Researcher: The target is the bacterial CRISPR-associated endoribonuclease Cas2: MFVVVSYDIPEDKRRTKIHNTLKSYGQWMQYSLFECDLTDTQYAKLRSRLSKLIKPQEDSVRFYFLCACCKGKVERIGGEMPRNDTMFFI

The starting design is a 92-residue minibinder: SVSRRDKEVMAILAFRLAREDPAAFRAFHRAFARATRSKNAERLLDILRRAERGEGDPPALLEELVRLLTDADFDIFLDLLSEFFERRRRSS

Modelled complex:
Amino acid sequence: MFVVVSYDIPEDKRRTKIHNTLKSYGQWMQYSLFECDLTDTQYAKLRSRLSKLIKPQEDSVRFYFLCACCKGKVERIGGEMPRNDTMFFI
Amino acid sequence: SVSRRDKEVMAILAFRLAREDPAAFRAFHRAFARATRSKNAERLLDILRRAERGEGDPPALLEELVRLLTDADFDIFLDLLSEFFERRRRSS
């Protein structure tokens, strides 16, 4: 399955660990985006590894499933305390 | 609900499709035109066309697209981009 992974990790050391973990599963596209071609087993392992590395209150990871059979699927790990939209815009 | 980052990711992928496979992008553009019910449809389609043609400033076009996409437009983008990116991967 084709999965794009977006991550928002403010802390530099954790972000580097997340980035390096993702390099084992796919290719870096640009800023905090990876594209991955994964089996179900590989996705489950990736999701588990990333869950152990993040701080849920500060970090977020989103998975966008871009396969025809998967249509319109987004999955998330981590943190959804609503932030001010102005912060994201800057 | 659909966040600004979700819309930004879809916009980045659409602009990447325009660069990597203009024919597929034009098909995506036509399919979006048929599917969208957005009041912003004309401007969205214009931004996408300009991005494909290399007109204007890509970061500014991306920002405007993200601002104008609705949650329904996000769902349409995700659905259509899934079709076009899946076909590319199988072809190569």

How does it sit?

Modeller: Mainly on two helices. From helix 1, the binder's Val9, Met10, Ile12 and Leu13 cover a strand surface that includes the target's Val4, Met29, Leu33 and Tyr64. Binder Asp6 pairs with target Arg62 and Arg76, and binder Arg16 with target Glu35. Helix 5 runs past the target's Val74, Gly72, Leu66 to Ala68, Phe2 and Asp37. All structures and binding outcomes here are computed, and none is measured.

Researcher: What does arginine in place of the binder's Pro59 do?

Modeller: Predicted binding is far weaker. Pro59, in helix 4, has no steady contact with the target, and the mutant cannot be placed reliably, so contacts offer no explanation. The starting design remains the parent sequence.

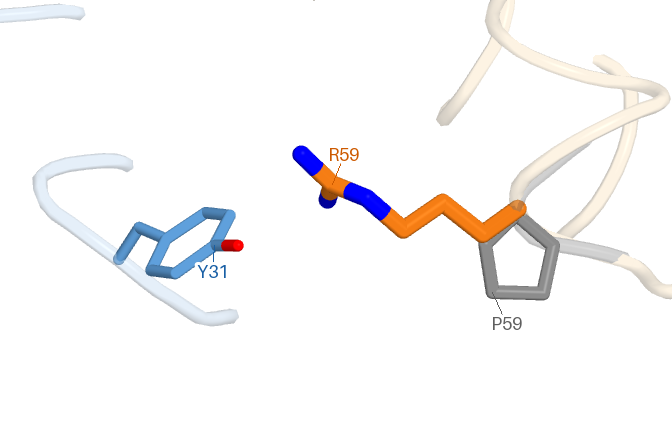
Arginine for Pro59, overlaid on the parent's pose near target Tyr31, with the old side chain gray, the new one orange and target residues blue. Here and below, any dashes link polar atoms that lie close in one sampled model; the text counts only contacts that most of the models share.

Researcher: And phenylalanine in place of Leu78, in helix 5?

Modeller: That mutant comes out ahead in the prediction. Leucine rests only against the target's Gly72, whereas phenylalanine also reaches Tyr64, Phe65, Leu66, Lys73 and Val74. The broad ring probably covers a largely nonpolar patch that leucine leaves open. Phe78 joins the parent sequence.

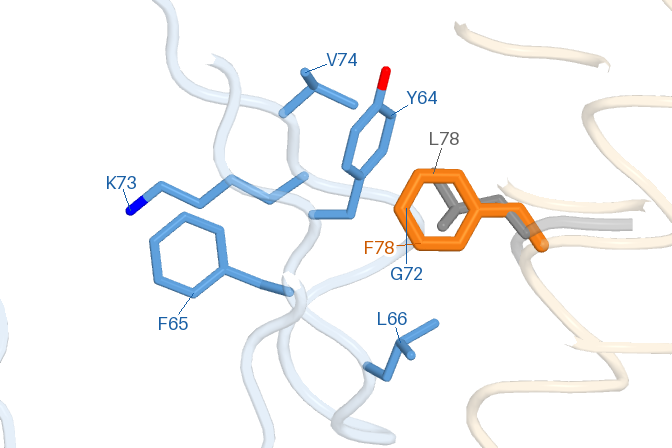
Phenylalanine for Leu78, with target Tyr64, Phe65, Leu66, Gly72, Lys73 and Val74.

Researcher: What about leucine in place of Pro58?

Modeller: It is predicted to be deleterious. Neither side chain holds a contact with the target from this spot in helix 4, but binder Arg5 loses a hydrogen bond to the backbone of target Tyr31. Proline's rigidity may help set the binder's shape, and it stays.

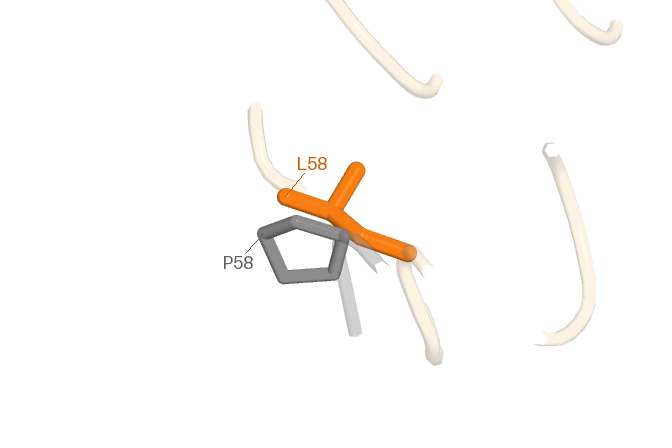
Leucine for Pro58, with no target residue near enough to show.

Researcher: Suppose we put arginine in place of Pro59 again, now with Phe78 present.

Modeller: This time predicted binding is stronger. Where proline has no lasting contact, arginine grazes the target's Tyr31 and Met87, and binder Arg5 gains a hydrogen bond to the backbone of target Ser32. Perhaps Phe78 steadies the complex enough for these small gains to count. A swap's effect can depend on its background, and the parent sequence now carries both Phe78 and Arg59.

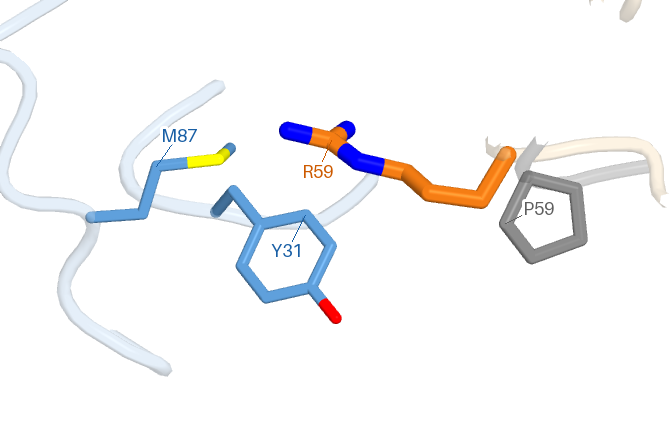
Arginine for Pro59, with target Tyr31 and Met87.

Researcher: How does histidine in place of Leu62 fare?

Modeller: It falls behind in the prediction. Neither residue at this helix 4 position engages the target, yet binder Arg5 lets go of the backbone at target Tyr31 and Ser32. A more polar ring may disturb the binder's own packing, so leucine is kept.

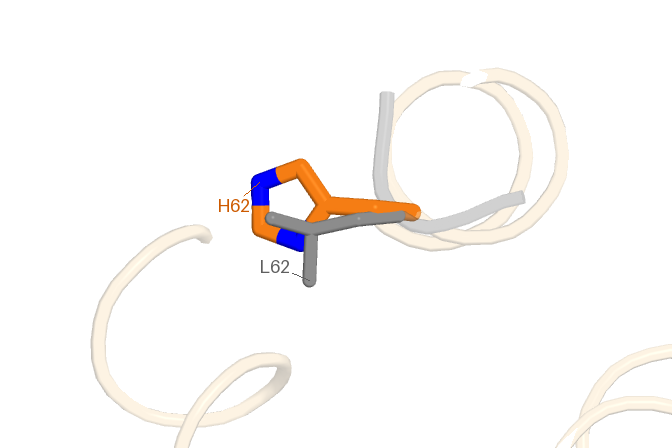
Histidine for Leu62, with no target residue within drawing range.

Researcher: And alanine in place of Asp75, in helix 5?

Modeller: Predicted binding is weaker, and the swap is dropped. Neither aspartate nor alanine has a consistent partner on the target. Binder Arg5 again loses its bond to target Tyr31, but the contacts don't reveal why a change here should have that effect.

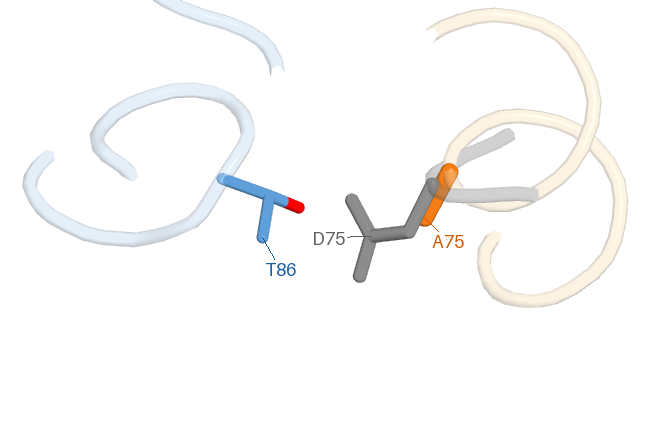
Alanine for Asp75, with target Thr86.

Researcher: What happens with glycine in place of Ala41?

Modeller: The swap is predicted to be strongly deleterious. Ala41 lies in helix 3 without any steady hold on the target, and the mutant has no dependable docked position. Glycine makes a backbone more flexible and tends to destabilize helices, so the trouble may lie in the binder's fold. Alanine remains.

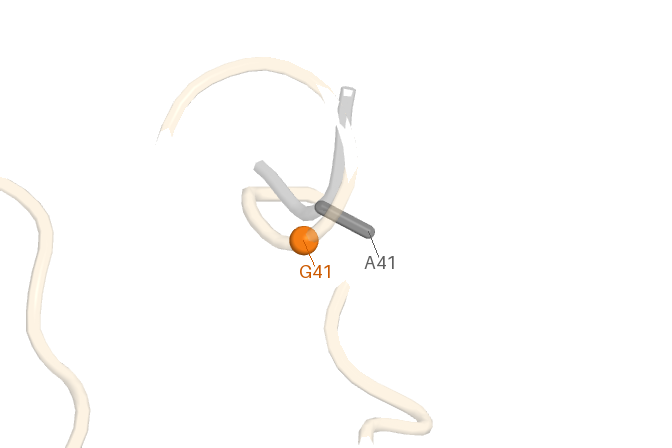
Glycine for Ala41, overlaid on the parent's pose, with no target residue close enough to draw.

Researcher: What about glutamine in place of Arg5, in helix 1?

Modeller: That comes out behind in the prediction. Arginine hydrogen-bonds to the target's Ser6 and the backbone of Tyr31 and Ser32, while lying against Leu33. Glutamine keeps Ser6 but trades the rest for a hydrogen bond and packing with target Arg62, and binder Glu86 slips off target Ala68. Arginine's length and spread of hydrogen-bond donors seem better matched to this loop, and it stays.

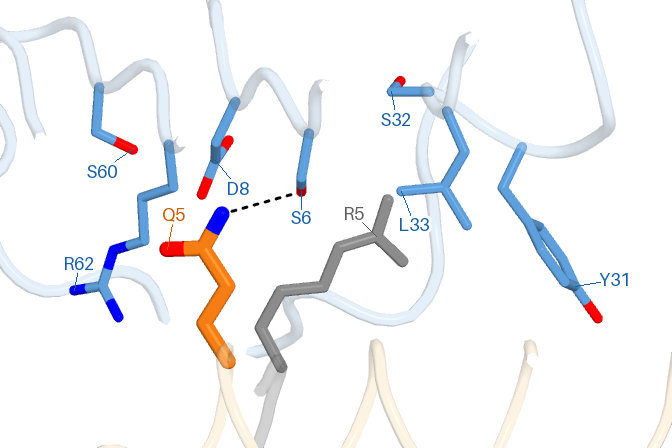
Glutamine for Arg5, with target residues including Ser6, Tyr31, Ser32, Leu33 and Arg62.

Researcher: Further along that helix, what does leucine in place of Arg16 do?

Modeller: Predicted binding is much weaker. Leucine still leans on the target's Met29 but cannot form arginine's salt bridge with Glu35, and binder Arg5 loses its bond to target Tyr31. Leaving that acidic side chain without this partner is the likely cost. The parent sequence is unchanged.

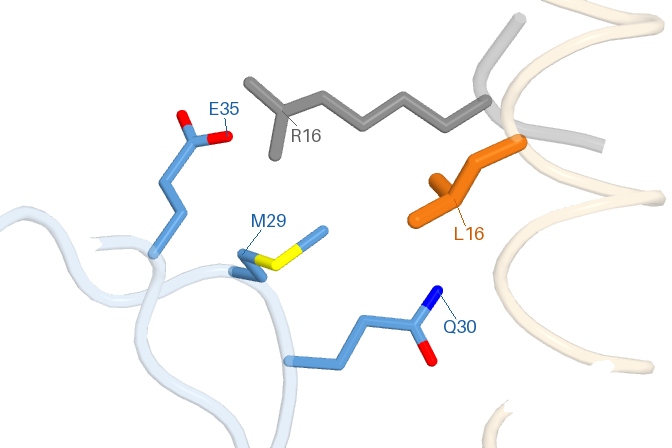
Leucine for Arg16, with target Met29, Gln30 and Glu35.

Researcher: And arginine in place of Ser82, in helix 5?

Modeller: It is predicted to be neutral. Serine simply rests on the target's Leu66. Arginine adds packing against Cys67, Ala68 and Cys70 and hydrogen bonds to the backbone of Phe65, Cys67, Cys70 and Gly72, while binder Asp75 and Asp79 pair with target Lys73. However, binder Phe78 comes away from target Gly72 and Val74, and binder Arg5 from target Ser32. Gains and losses apparently cancel, so serine is retained.

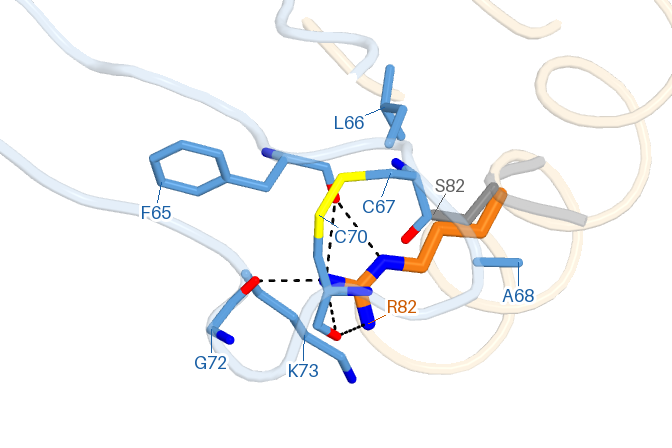
Arginine for Ser82, with target Phe65, Leu66, Cys67, Ala68, Cys70, Gly72 and Lys73.

Researcher: How about glutamate in place of Leu13?

Modeller: The mutant lands far behind in the prediction. From helix 1, leucine nestles among the target's Val4, Met29 and Leu66, whereas with glutamate no convincing complex emerges. Burying a charge among nonpolar side chains is costly, which probably accounts for it. Leucine stays.

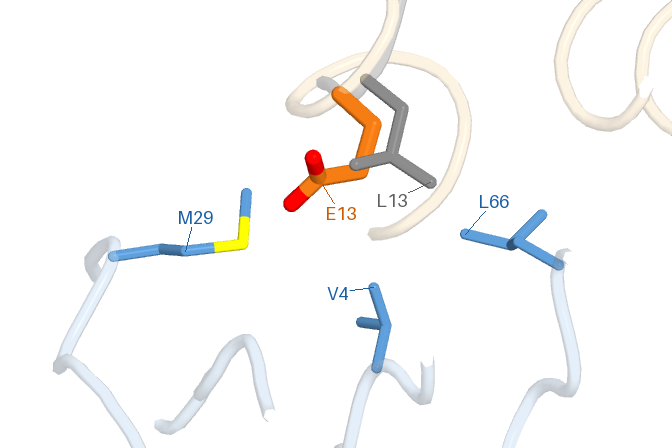
Glutamate for Leu13, overlaid on the parent's pose, with target Val4, Met29 and Leu66.

Researcher: What does leucine in place of Met10 give?

Modeller: Weaker predicted binding, so it is not carried forward. Methionine in helix 1 lies against the target's Tyr64, and leucine fails to hold that contact. Binder Arg5 also loses its bonds to target Tyr31 and Ser32. Both side chains are hydrophobic, so methionine's longer, flexible shape is probably what suits the ring.

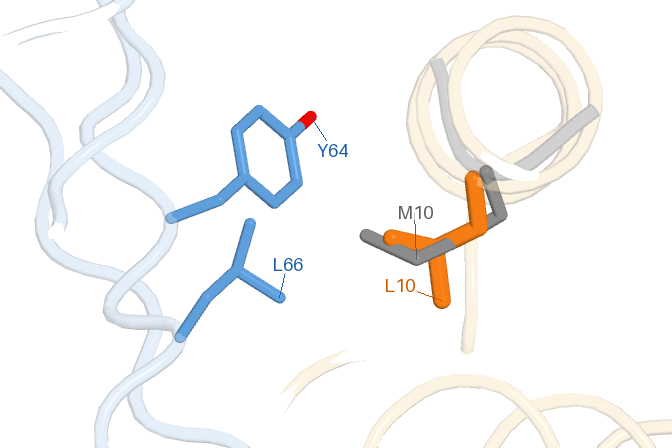
Leucine for Met10, with target Tyr64 and Leu66.

Researcher: And tyrosine in place of Glu86, in helix 5?

Modeller: This swap is predicted to be deleterious. Both residues sit against the target's Cys67 and Ala68, but only glutamate hydrogen-bonds to the Ala68 backbone. Binder Leu13 also parts from target Leu66, and binder Arg5 from target Ser32. Packing alone seems a poor substitute for that bond, and glutamate is kept.

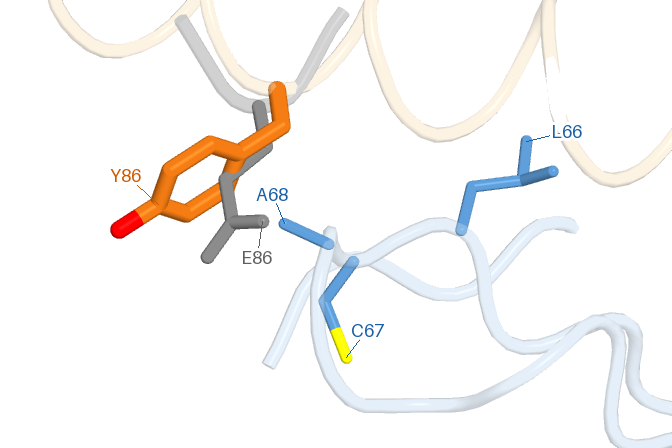
Tyrosine for Glu86, with target Leu66, Cys67 and Ala68.

Researcher: What about alanine in place of Ser82?

Modeller: Predicted binding is far weaker, so serine stays. Alanine touches the target's Leu66 just as serine does, leaving the drop unexplained by contacts. Since arginine is tolerated here, a polar group may matter more than size, though that is a guess.

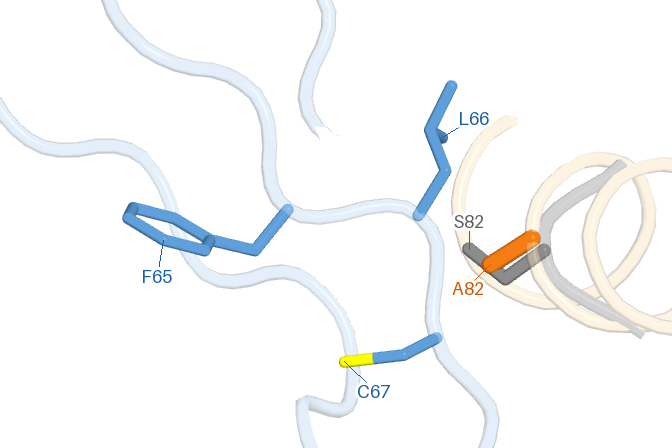
Alanine for Ser82, with target Phe65, Leu66 and Cys67.

Researcher: How does histidine in place of Phe78 compare?

Modeller: It comes out about level in the prediction. Histidine stays against the target's Gly72 and gives up phenylalanine's packing on Tyr64, Leu66 and Val74, but it hydrogen-bonds to the backbone of Phe65 and Gly72. The site appears to accept a ring that offers either nonpolar surface or backbone bonds. The parent sequence keeps phenylalanine.

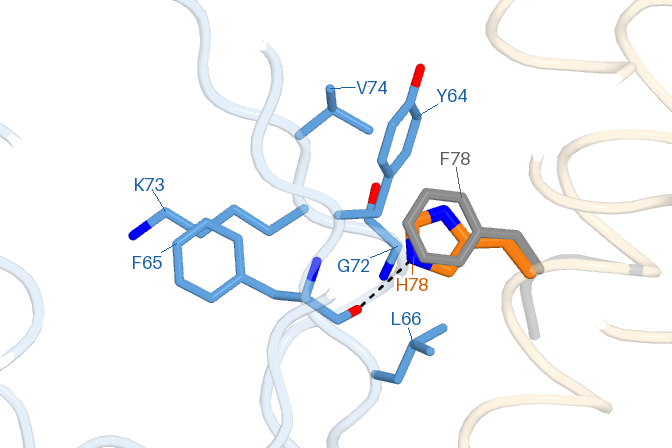
Histidine for Phe78, with target Tyr64, Phe65, Leu66, Gly72, Lys73 and Val74.

Researcher: And leucine in place of Glu86?

Modeller: That is predicted to be strongly deleterious and is set aside. Leucine contacts the target's Leu66 as well as Cys67 and Ala68, and binder Asp6 gains a salt bridge with target Arg76. But the Ala68 backbone bond disappears, binder Leu13 leaves target Leu66, and binder Arg5 releases target Ser32. Those losses resemble tyrosine's and don't explain why leucine fares worse.

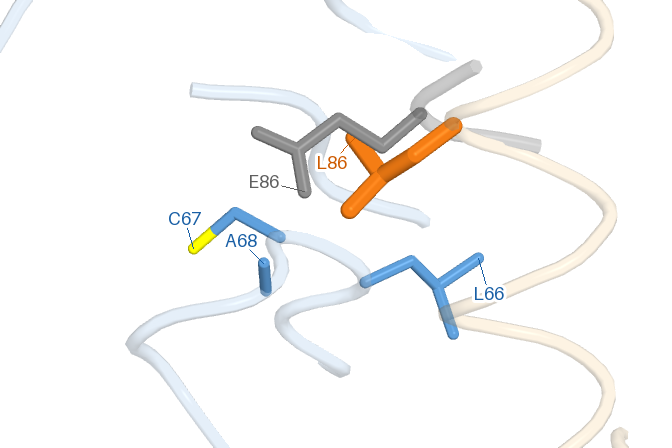
Leucine for Glu86, with target Leu66, Cys67 and Ala68.

Researcher: What does lysine in place of Arg16 do?

Modeller: Predicted binding is essentially unchanged, and arginine is retained. Lysine preserves the salt bridge with the target's Glu35, although the packing on Met29 goes, as does binder Arg5's bond to target Ser32. Leucine keeps Met29 without the bridge and does far worse, which suggests that positive charge is what counts here.

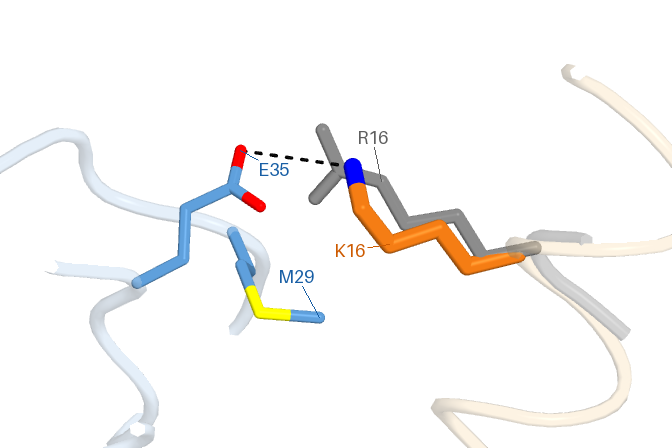
Lysine for Arg16, with target Met29 and Glu35.

Researcher: How about phenylalanine in place of Leu13?

Modeller: It comes out well behind in the prediction, so leucine remains. The ring keeps the target's Val4, Met29 and Leu66 and adds Phe2, while binder Arg5 loses its bond to target Tyr31. Phenylalanine may be too bulky to let helix 1 settle. Together with glutamate, it suggests that both size and nonpolar character matter.

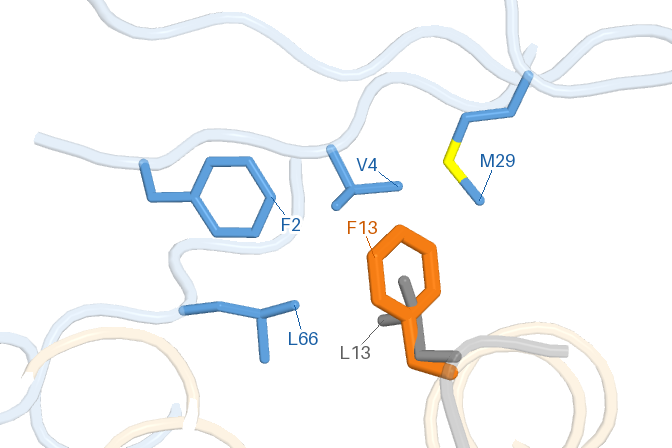
Phenylalanine for Leu13, with target Phe2, Val4, Met29 and Leu66.

Researcher: And valine in place of Glu86?

Modeller: Predicted binding is weaker, and glutamate stays. Valine only brushes the target's Leu66 and Cys67, with no hold on Ala68, and binder Leu13 again separates from target Leu66. Tyrosine, leucine and valine all forfeit the Ala68 backbone bond, so glutamate's carboxylate plausibly helps seat the binder.

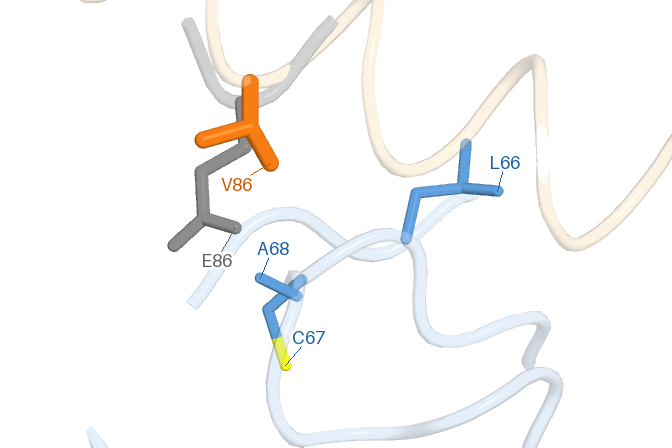
Valine for Glu86, with target Leu66, Cys67 and Ala68.

Researcher: Which design is best overall?

Modeller: The one with phenylalanine in place of Leu78 and arginine in place of Pro59. It comes out far ahead of the start in the prediction, with a confidently modelled interface.

Its sequence is: SVSRRDKEVMAILAFRLAREDPAAFRAFHRAFARATRSKNAERLLDILRRAERGEGDPRALLEELVRLLTDADFDIFFDLLSEFFERRRRSS

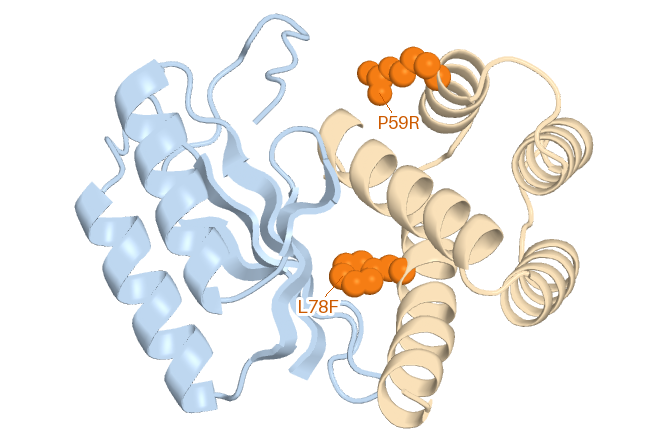
The whole final complex, with the target pale blue, the binder pale orange and the side chains that differ from the start as orange spheres.

Researcher: So what does this target want from a binder?

Modeller: The predictions favor a fitted nonpolar center with polar anchors around it. On helix 1, that means leucine at 13 for the target's Val4, Met29 and Leu66, methionine at 10 for Tyr64, arginine at 5 for the Tyr31 loop, and arginine or lysine at 16 for Glu35. On helix 5, they favor phenylalanine or histidine at 78 beside the target's Gly72, serine or arginine at 82, and glutamate at 86 for the Ala68 backbone. The binder's Asp6, Val9, Ile12, Phe85 and Arg89 also form the interface, though no swap tests them. Arginine at 59 helps alongside Phe78, but hurts badly in the starting design.

The predictions disfavor a negative charge or a bulky ring at 13, loss of charge at 16, alanine at 82 and hydrophobic replacements at 86. They also favor keeping the binder's Ala41, Pro58, Leu62 and Asp75, where the swaps tried weaken predicted binding even though none of these residues steadily touches the target.